A minibinder for a Deinococcus thiol-specific antioxidant protein

The target is a Deinococcus protein of the alkyl hydroperoxide reductase/thiol-specific antioxidant/Mal allergen family, or possibly one domain of it.

Target sequence: MLSTLVALTALQVAPPLRVRDDAGRARLVKPTTRPLLLSFWATWCPPCREELPRLAEAARGGRVQVLAVNYGESPAQVRAYLKRAGLGALPVAFAGPAELNAWPLPGLPASALVDTRGALKAVQYGPLGAAQLKRWLDALPR

Starting binder, a helical design of 63 residues: SIELDIDILVEFVRLALKNKENGEKIMKELYRLVKKSGDKELIKQFAYFYEFYKHEMKKLKEQ

The predicted pose of the binder on its target:
């Protein structure tokens, strides 16, 4: 079960991910000097909302780039929610089904870890708990 | 019979999301198989997929 998922992701190049910024401008998501932690979420998804503070903490920790990709909601709605939740500094981008053709979500939340070479190192369907996030971060090269 | 794992489950859920005519039937059969497996983590995972499926189908019906 978990071993099958890990084996598949360890050998796979991450598919391209296109997102939009608050102004609707498209961009291609790439890791740069740090691994990329992607989280797919929506404000109507309670387990998504519950994990956002942990993602914000990971972003501040500096071991990974974090990008919380909002599924299908308007930037204004999402930014208002994040401000009320005290998460205004969380890095966010926006994507709907059209942008996610190469990343067909089976559900929310979902998370992925992409290393600096573009390899898809891990995928988690459902909530990414603190213990699992720690295991992902601990497995990264120094 | 085929052993149900997360990767196979994900592919069938993706198929159900694309198949407006038979998607609900596919999801119901997947639930039966997941429950029969006795795999508690897979059952939990399927619940997240089914909530997403229901949300997506409701949006389509409202369009």
């Amino acid at each position: 079960m978990l071993s099958t998922l890990v084996a598949l992701t360890a050998l796979q190049v991450a598919p391209p991910l296109r997102v939009r910024d608050d102004a609707g401008r498209a961009r291609l998501v790439k890791p740069t000097t740090r691994p990329l932690l992607l989280s797919f979420w929506a404000t109507w998804c309670p387990p998504c909302r519950e994990e956002l503070p942990r993602l914000a903490e990971a972003a501040r920790g500096g071991r990974v780039q974090v990008l919380a990709v909002n599924y299908g909601e308007s930037p204004a709605q999402v930014r208002a929610y994040l401000k009320r939740a005290g998460l205004g500094a969380l890095p966010v981008a926006f994507a709907g089904p059209a942008e996610l053709n190469a990343w067909p979500l089976p559900g929310l939340p979902a998370s992925a870890l992409v290393d600096t070479r573009g390899a898809l190192k891990a995928v988690q369907y459902g909530p990414l708990g603190a213990a699992q996030l720690k295991r992902w971060l601990d497995a990264l090269p120094r | 019979s085929i052993e149900l794992d997360i990767d196979i489950l994900v592919e069938f859920v993706r198929l159900a999301l694309k198949n407006k005519e038979n998607g609900e039937k596919i999801m119901k059969e997947l639930y039966r198989l997941v429950k029969k497996s006795g795999d508690k983590e897979l059952i939990k995972q399927f619940a997240y997929f089914y909530e997403f499926y229901k949300h997506e189908m409701k949006k389509l019906k409202e369009q």

The site consists mostly of loops, which carry target W44, the stretch from P104 to L108, and G126 and P127. Target strands contribute Y71 and Y125, and a helix adds P47. The binder meets this surface of aromatic rings, prolines and exposed backbone with its first and third helices. All structures here are generated by modelling, and all effects on binding are predicted from them rather than measured. Each variant is made from the best design so far, called the parent, and is compared with it.

1. E56→M replaces a glutamate in the binder's third helix that lies against target Y71 and forms a hydrogen bond with it. The binder with this mutation is predicted to be a far weaker hit than the parent. Methionine still rests on Y71, but the hydrogen bond is gone, which suggests that nonpolar contact alone is a poor substitute here.

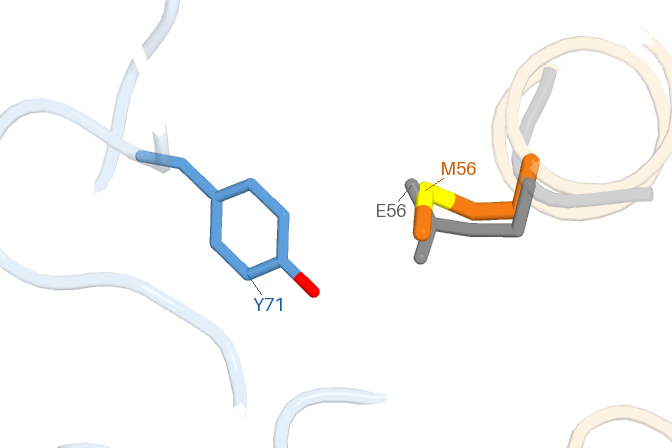
E56→M beside target Y71, with the old side chain in gray, the new one in orange and the target in blue. Each close-up shows one of several predicted models, with close polar atoms joined by dashes; the description keeps to bonds found in a majority of the models.

2. F49→Y adds a hydroxyl to a third-helix ring that contacts target P106 and Y125. Engineered into the parent, the mutation is predicted to loosen binding greatly. The variant has no reliable modelled placement, so its contacts are unknown. The hydroxyl may lack either room or a polar partner between the target's rings.

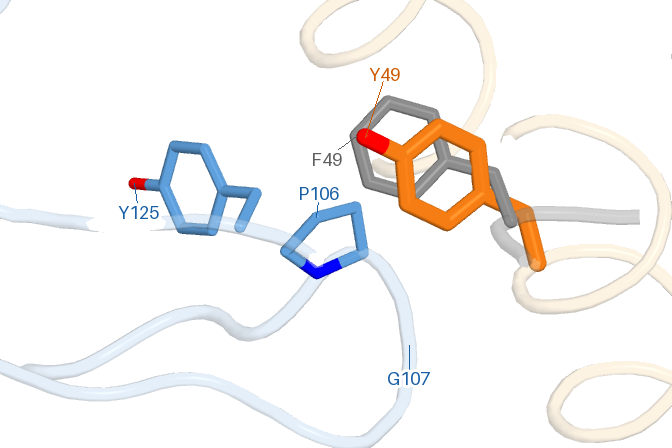
F49→Y with target P106, G107 and Y125.

3. R14→Y changes a first-helix arginine that touches target P104 and donates a hydrogen bond to its backbone. In this variant, the computed association with the target is much weaker than in the parent. Tyrosine keeps the P104 contact and reaches target L5, but loses the hydrogen bond. Elsewhere, binder D7 and V10 meet target A7, D7 forms a hydrogen bond with target T9, and binder L17 leaves target P106. The new contacts near the target's amino terminus apparently cannot repay the losses at the central loop.

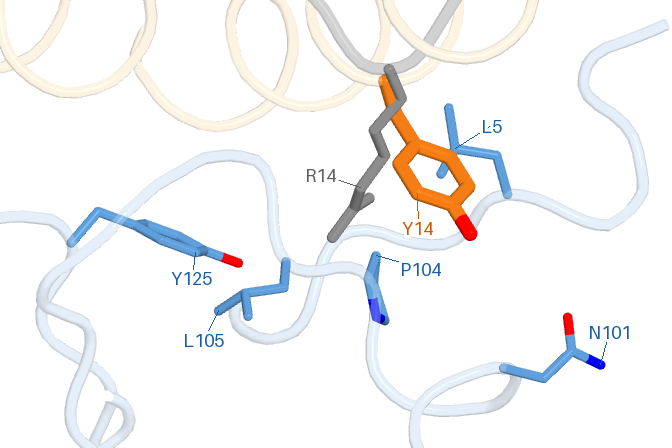
R14→Y with target L5, N101, P104, L105 and Y125.

4. F52→Y alters the third-helix residue that sits among target W44, Y71, P106, G107 and L108. The mutation is predicted to render the binder far less potent at binding the target. No dependable bound arrangement emerges. A plausible reading is that this largely hydrophobic hollow fits phenylalanine too closely to accept an added polar group.

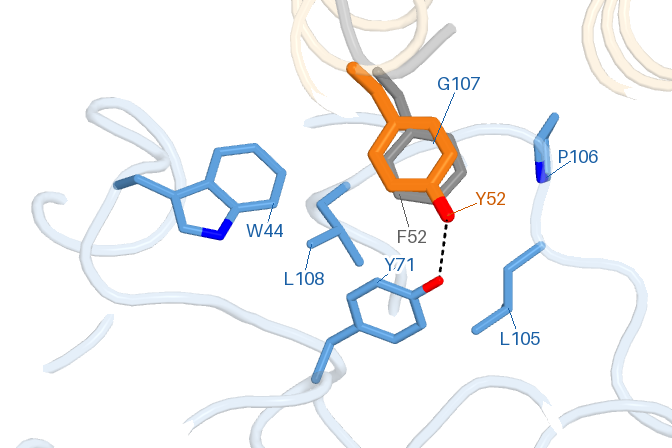
F52→Y among target W44, Y71 and L105 to L108.

5. D7→N + D39→S + Y48→F + E56→D changes two binder aspartates that have no persistent target contact, along with two interface residues. Binder Y48 lies against target P47, G126 and P127, and E56 engages target Y71. The resulting binder is expected to be a much weaker hit than the parent. N7 and S39 remain unengaged, while F48 keeps both prolines but loses G126. D56 retains the hydrogen bond to Y71 without the packing, and binder I6 parts from target Y125. The two shortened interface side chains may cover the site less fully, although no single mutation can be blamed.

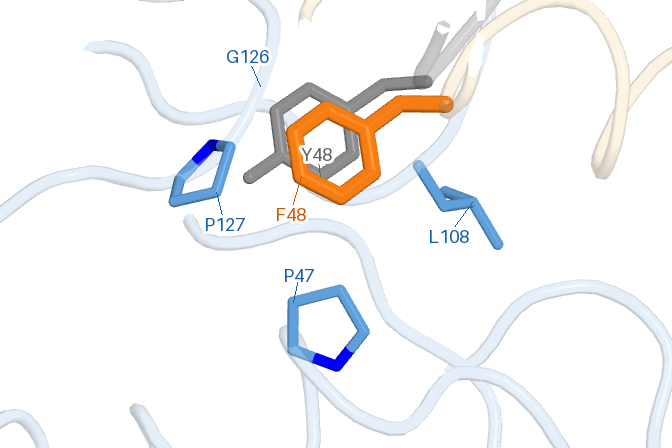
Y48→F with target P47, L108, G126 and P127.

6. D5→N + L17→M + F49→D + E56→Y combines a mutation in a binder loop, clear of the target, with three at the interface. In the parent, L17 touches target P106, F49 touches P106 and Y125, and E56 bonds to Y71. Built into the parent together, these mutations sharply loosen predicted binding. The complex cannot be modelled with confidence. Placing a charged aspartate against nonpolar rings is a likely cost, but it cannot be separated from the other changes.

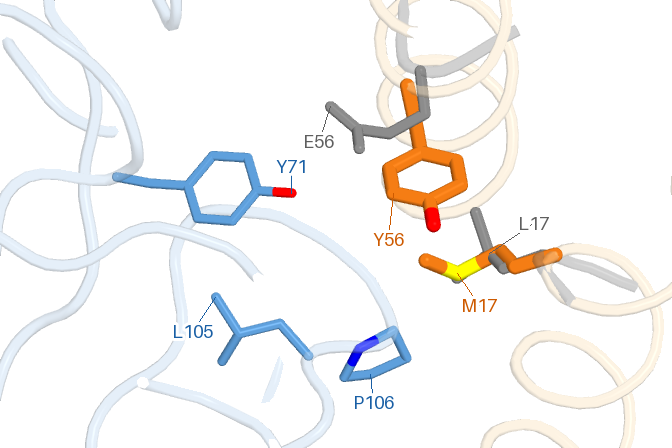
E56→Y and L17→M with target Y71, L105 and P106, the variant superimposed on the parent's pose.

7. H55→Y enlarges a third-helix ring that rests on target W44. In this variant, the modelled hold on the target is far weaker than in the parent. Tyrosine also rests on W44, so the contacts do not explain the loss. Histidine's smaller size or its ring nitrogens may matter.

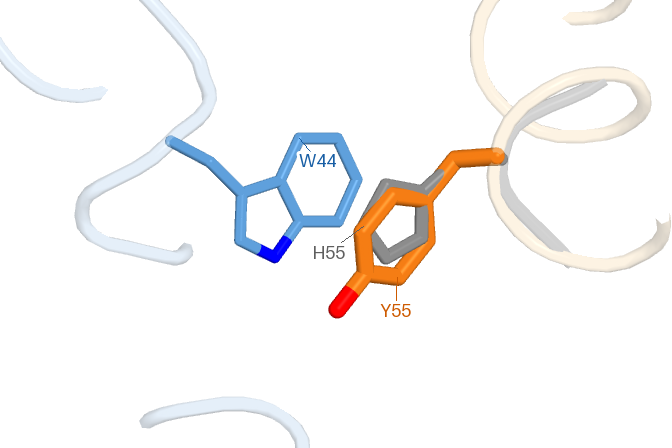
H55→Y beside target W44.

8. R14→Y + L17→M + Q45→L + Y48→R affects both contact helices. Binder R14 and Q45 form hydrogen bonds to the backbone of target P104 and Y125, respectively, while L17 touches target P106 and Y48 covers target P47, G126 and P127. The set renders the binder much less potent in predicted binding, and its position on the target becomes uncertain. R14→Y is unfavorable even alone, and arginine at 48 may suit the prolines poorly, but the separate effects are unresolved.

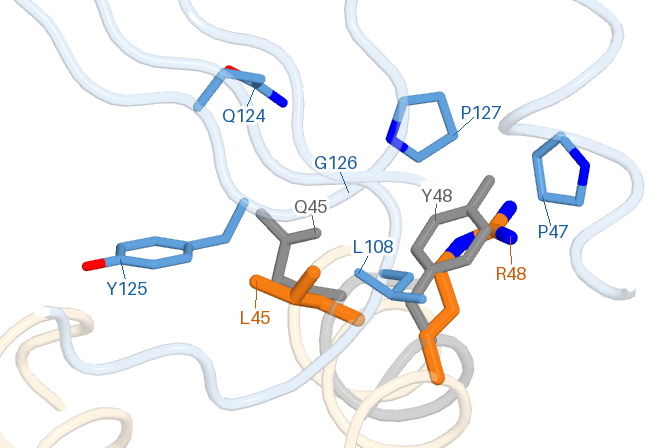
Y48→R and Q45→L with target P47, L108 and Q124 to P127.

9. Q45→L, taken alone, replaces the third-helix glutamine that bonds to the backbone of target Y125. The binder with this mutation is predicted to be a stronger hit than the parent. Leucine gives up the hydrogen bond and packs against Y125, while binder F49 gains a contact with target G107. Nonpolar packing here seems worth more than a hydrogen bond that must compete with water. The result also shows that an unfavorable combination, such as variant 8, can conceal a useful mutation. This variant becomes the parent.

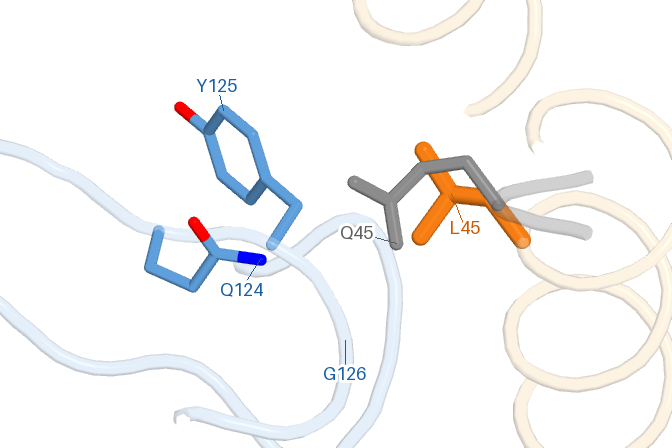
Q45→L with target Q124, Y125 and G126.

10. V13→A + V34→A + Y50→H + L60→A reduces side chains in all three binder helices. Only V13, against target P106, has a steady contact across the interface. Engineered into the parent, the four mutations are predicted to tighten binding. A13 only grazes P106, and the other three still make no lasting contact, but binder R14 now reaches that proline. The smaller residue at 13 may let its neighbor settle against the loop, though none of the four is tested alone. All are carried forward, with Q45→L, in the new parent.

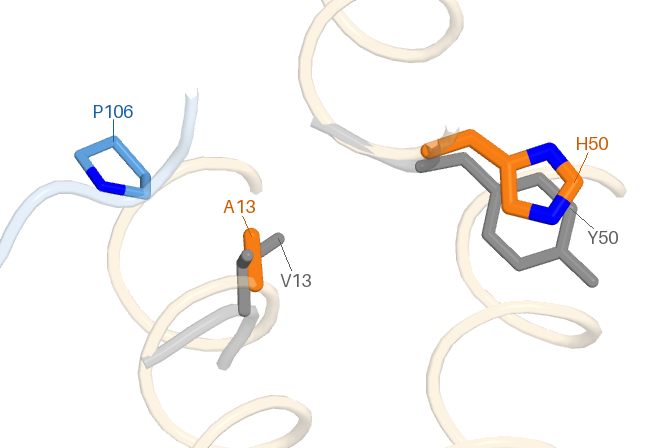
V13→A and Y50→H, shown with target P106.

11. F52→L puts a branched aliphatic side chain in place of the ring surrounded by target W44, Y71, P106, G107 and L108. In this variant, binding is computed to be far weaker than in the parent. Modelling yields no trustworthy complex. Since leucine is also hydrophobic, the hollow probably requires the size and flat shape of phenylalanine as well as its nonpolar character.

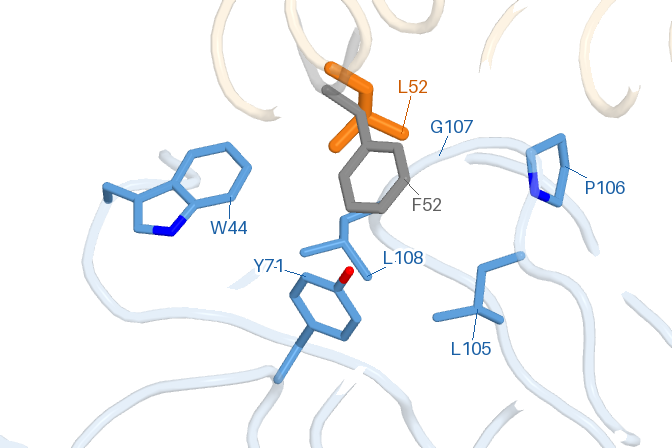
F52→L among target W44, Y71 and L105 to L108, the variant superimposed on the parent's pose.

12. E11→K reverses the charge of a first-helix residue that has no sustained contact with the target. The mutation is predicted to leave the binder about as potent as before. Lysine makes no steady contact either, which probably accounts for the indifference to charge. The parent is retained.

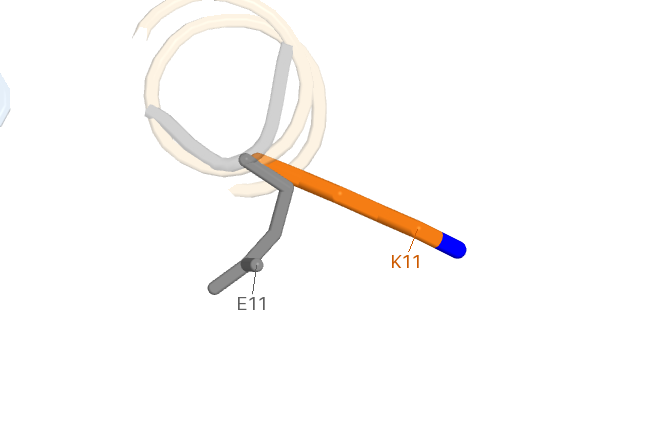
E11→K, with no target residue near enough to be drawn.

13. A47→G removes a methyl group from a third-helix position outside the interface. The binder with this mutation is expected to be a hit comparable to the parent. Glycine likewise stays clear of the target. It generally destabilizes helices, but no such cost is evident in this prediction. The parent keeps its alanine.

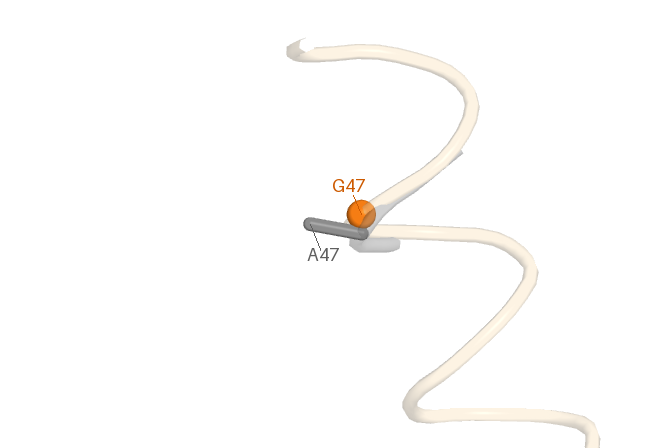
A47→G, with no target residue within drawing range.

14. H55→M replaces a histidine that, in the current parent, both lies against target W44 and forms a hydrogen bond with it. Introduced into the parent, the mutation greatly loosens modelled binding. Methionine maintains the packing but not the hydrogen bond. As at position 56, a flexible nonpolar chain appears unable to replace a well-placed polar group.

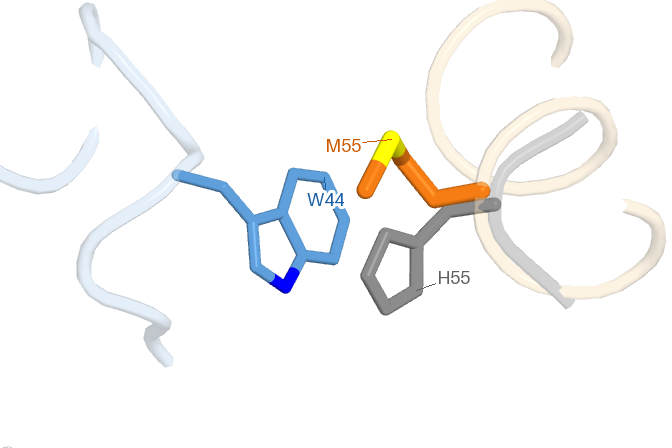
H55→M beside target W44.

15. L17→Q + L45→K + F52→V + H55→Q changes four contact residues. Binder L17 touches target P106, L45 touches Y125, F52 fills the hollow beside the central loop, and H55 engages W44. In this variant, the predicted attachment to the target is much weaker than in the parent. No credible docked position is found. Making two leucines polar while shrinking the central ring probably removes much of the hydrophobic face, but the share of each mutation is unknown.

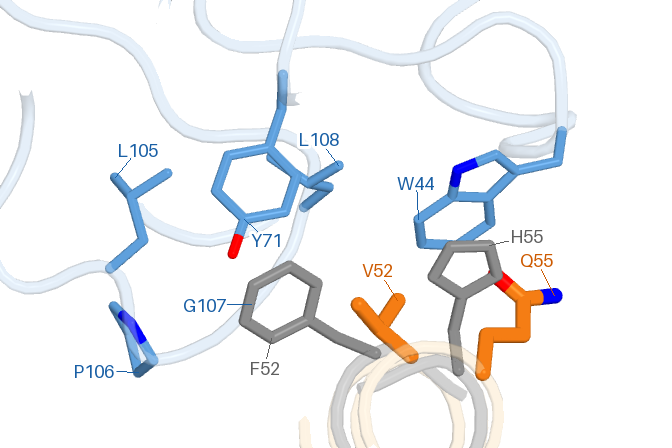
F52→V and H55→Q with target W44, Y71 and L105 to L108, the variant superimposed on the parent's pose.

16. H55→Q, on its own, substitutes an amide for the ring that contacts and bonds to target W44. The mutation is predicted to render the binder far less potent at binding the target. Glutamine touches W44 but, although polar, forms no hydrogen bond with it. Taken with the tyrosine and methionine variants, this suggests that histidine's compact ring presents a polar atom in a geometry that the others do not reproduce.

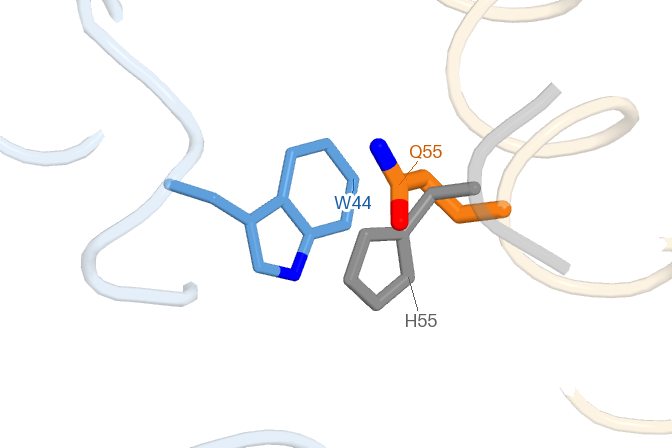
H55→Q beside target W44.

The best design overall is variant 10, which differs from the start by V13→A + V34→A + Q45→L + Y50→H + L60→A. Its predicted binding is far better than that of the starting design, and its interface is modelled with confidence.

Final sequence: SIELDIDILVEFARLALKNKENGEKIMKELYRLAKKSGDKELIKLFAYFHEFYKHEMKKAKEQ

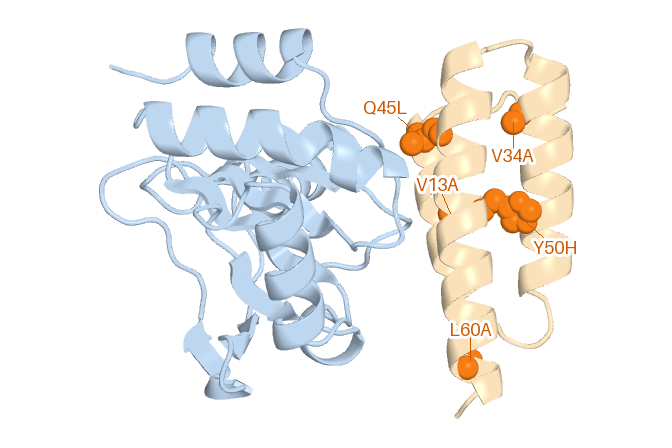
The whole final complex, with the target in pale blue, the binder in pale orange and the side chains that differ from the start as orange spheres.

For this target, the predictions favor a closely fitted hydrophobic face supported by specific hydrogen bonds. At its center, binder F52 occupies the hollow formed by target W44, Y71 and P106 to L108, and binder F49 covers target P106, G107 and Y125. Leucine is preferred to glutamine at binder position 45, against target Y125. Binder Y48 spans target P47, G126 and P127, while binder V10 and L17 flank target P106, although none of these three is tested alone. Among the binder's polar residues, the predictions favor H55 against target W44, E56 against target Y71, and R14, which in the final model bonds to both target Y125 and the backbone of P104.

The predictions argue against tyrosine at 49 or 52, a smaller aliphatic residue at 52, and replacements at 14, 55 or 56 that keep contact but sacrifice the hydrogen bond. Charged residues at 45, 48 and 49 appear only in unfavorable combinations, so they warrant caution. Alanine at 13, 34 and 60 with histidine at 50 is favored as a set, and positions 11 and 47 tolerate the mutations tried with little change in predicted binding.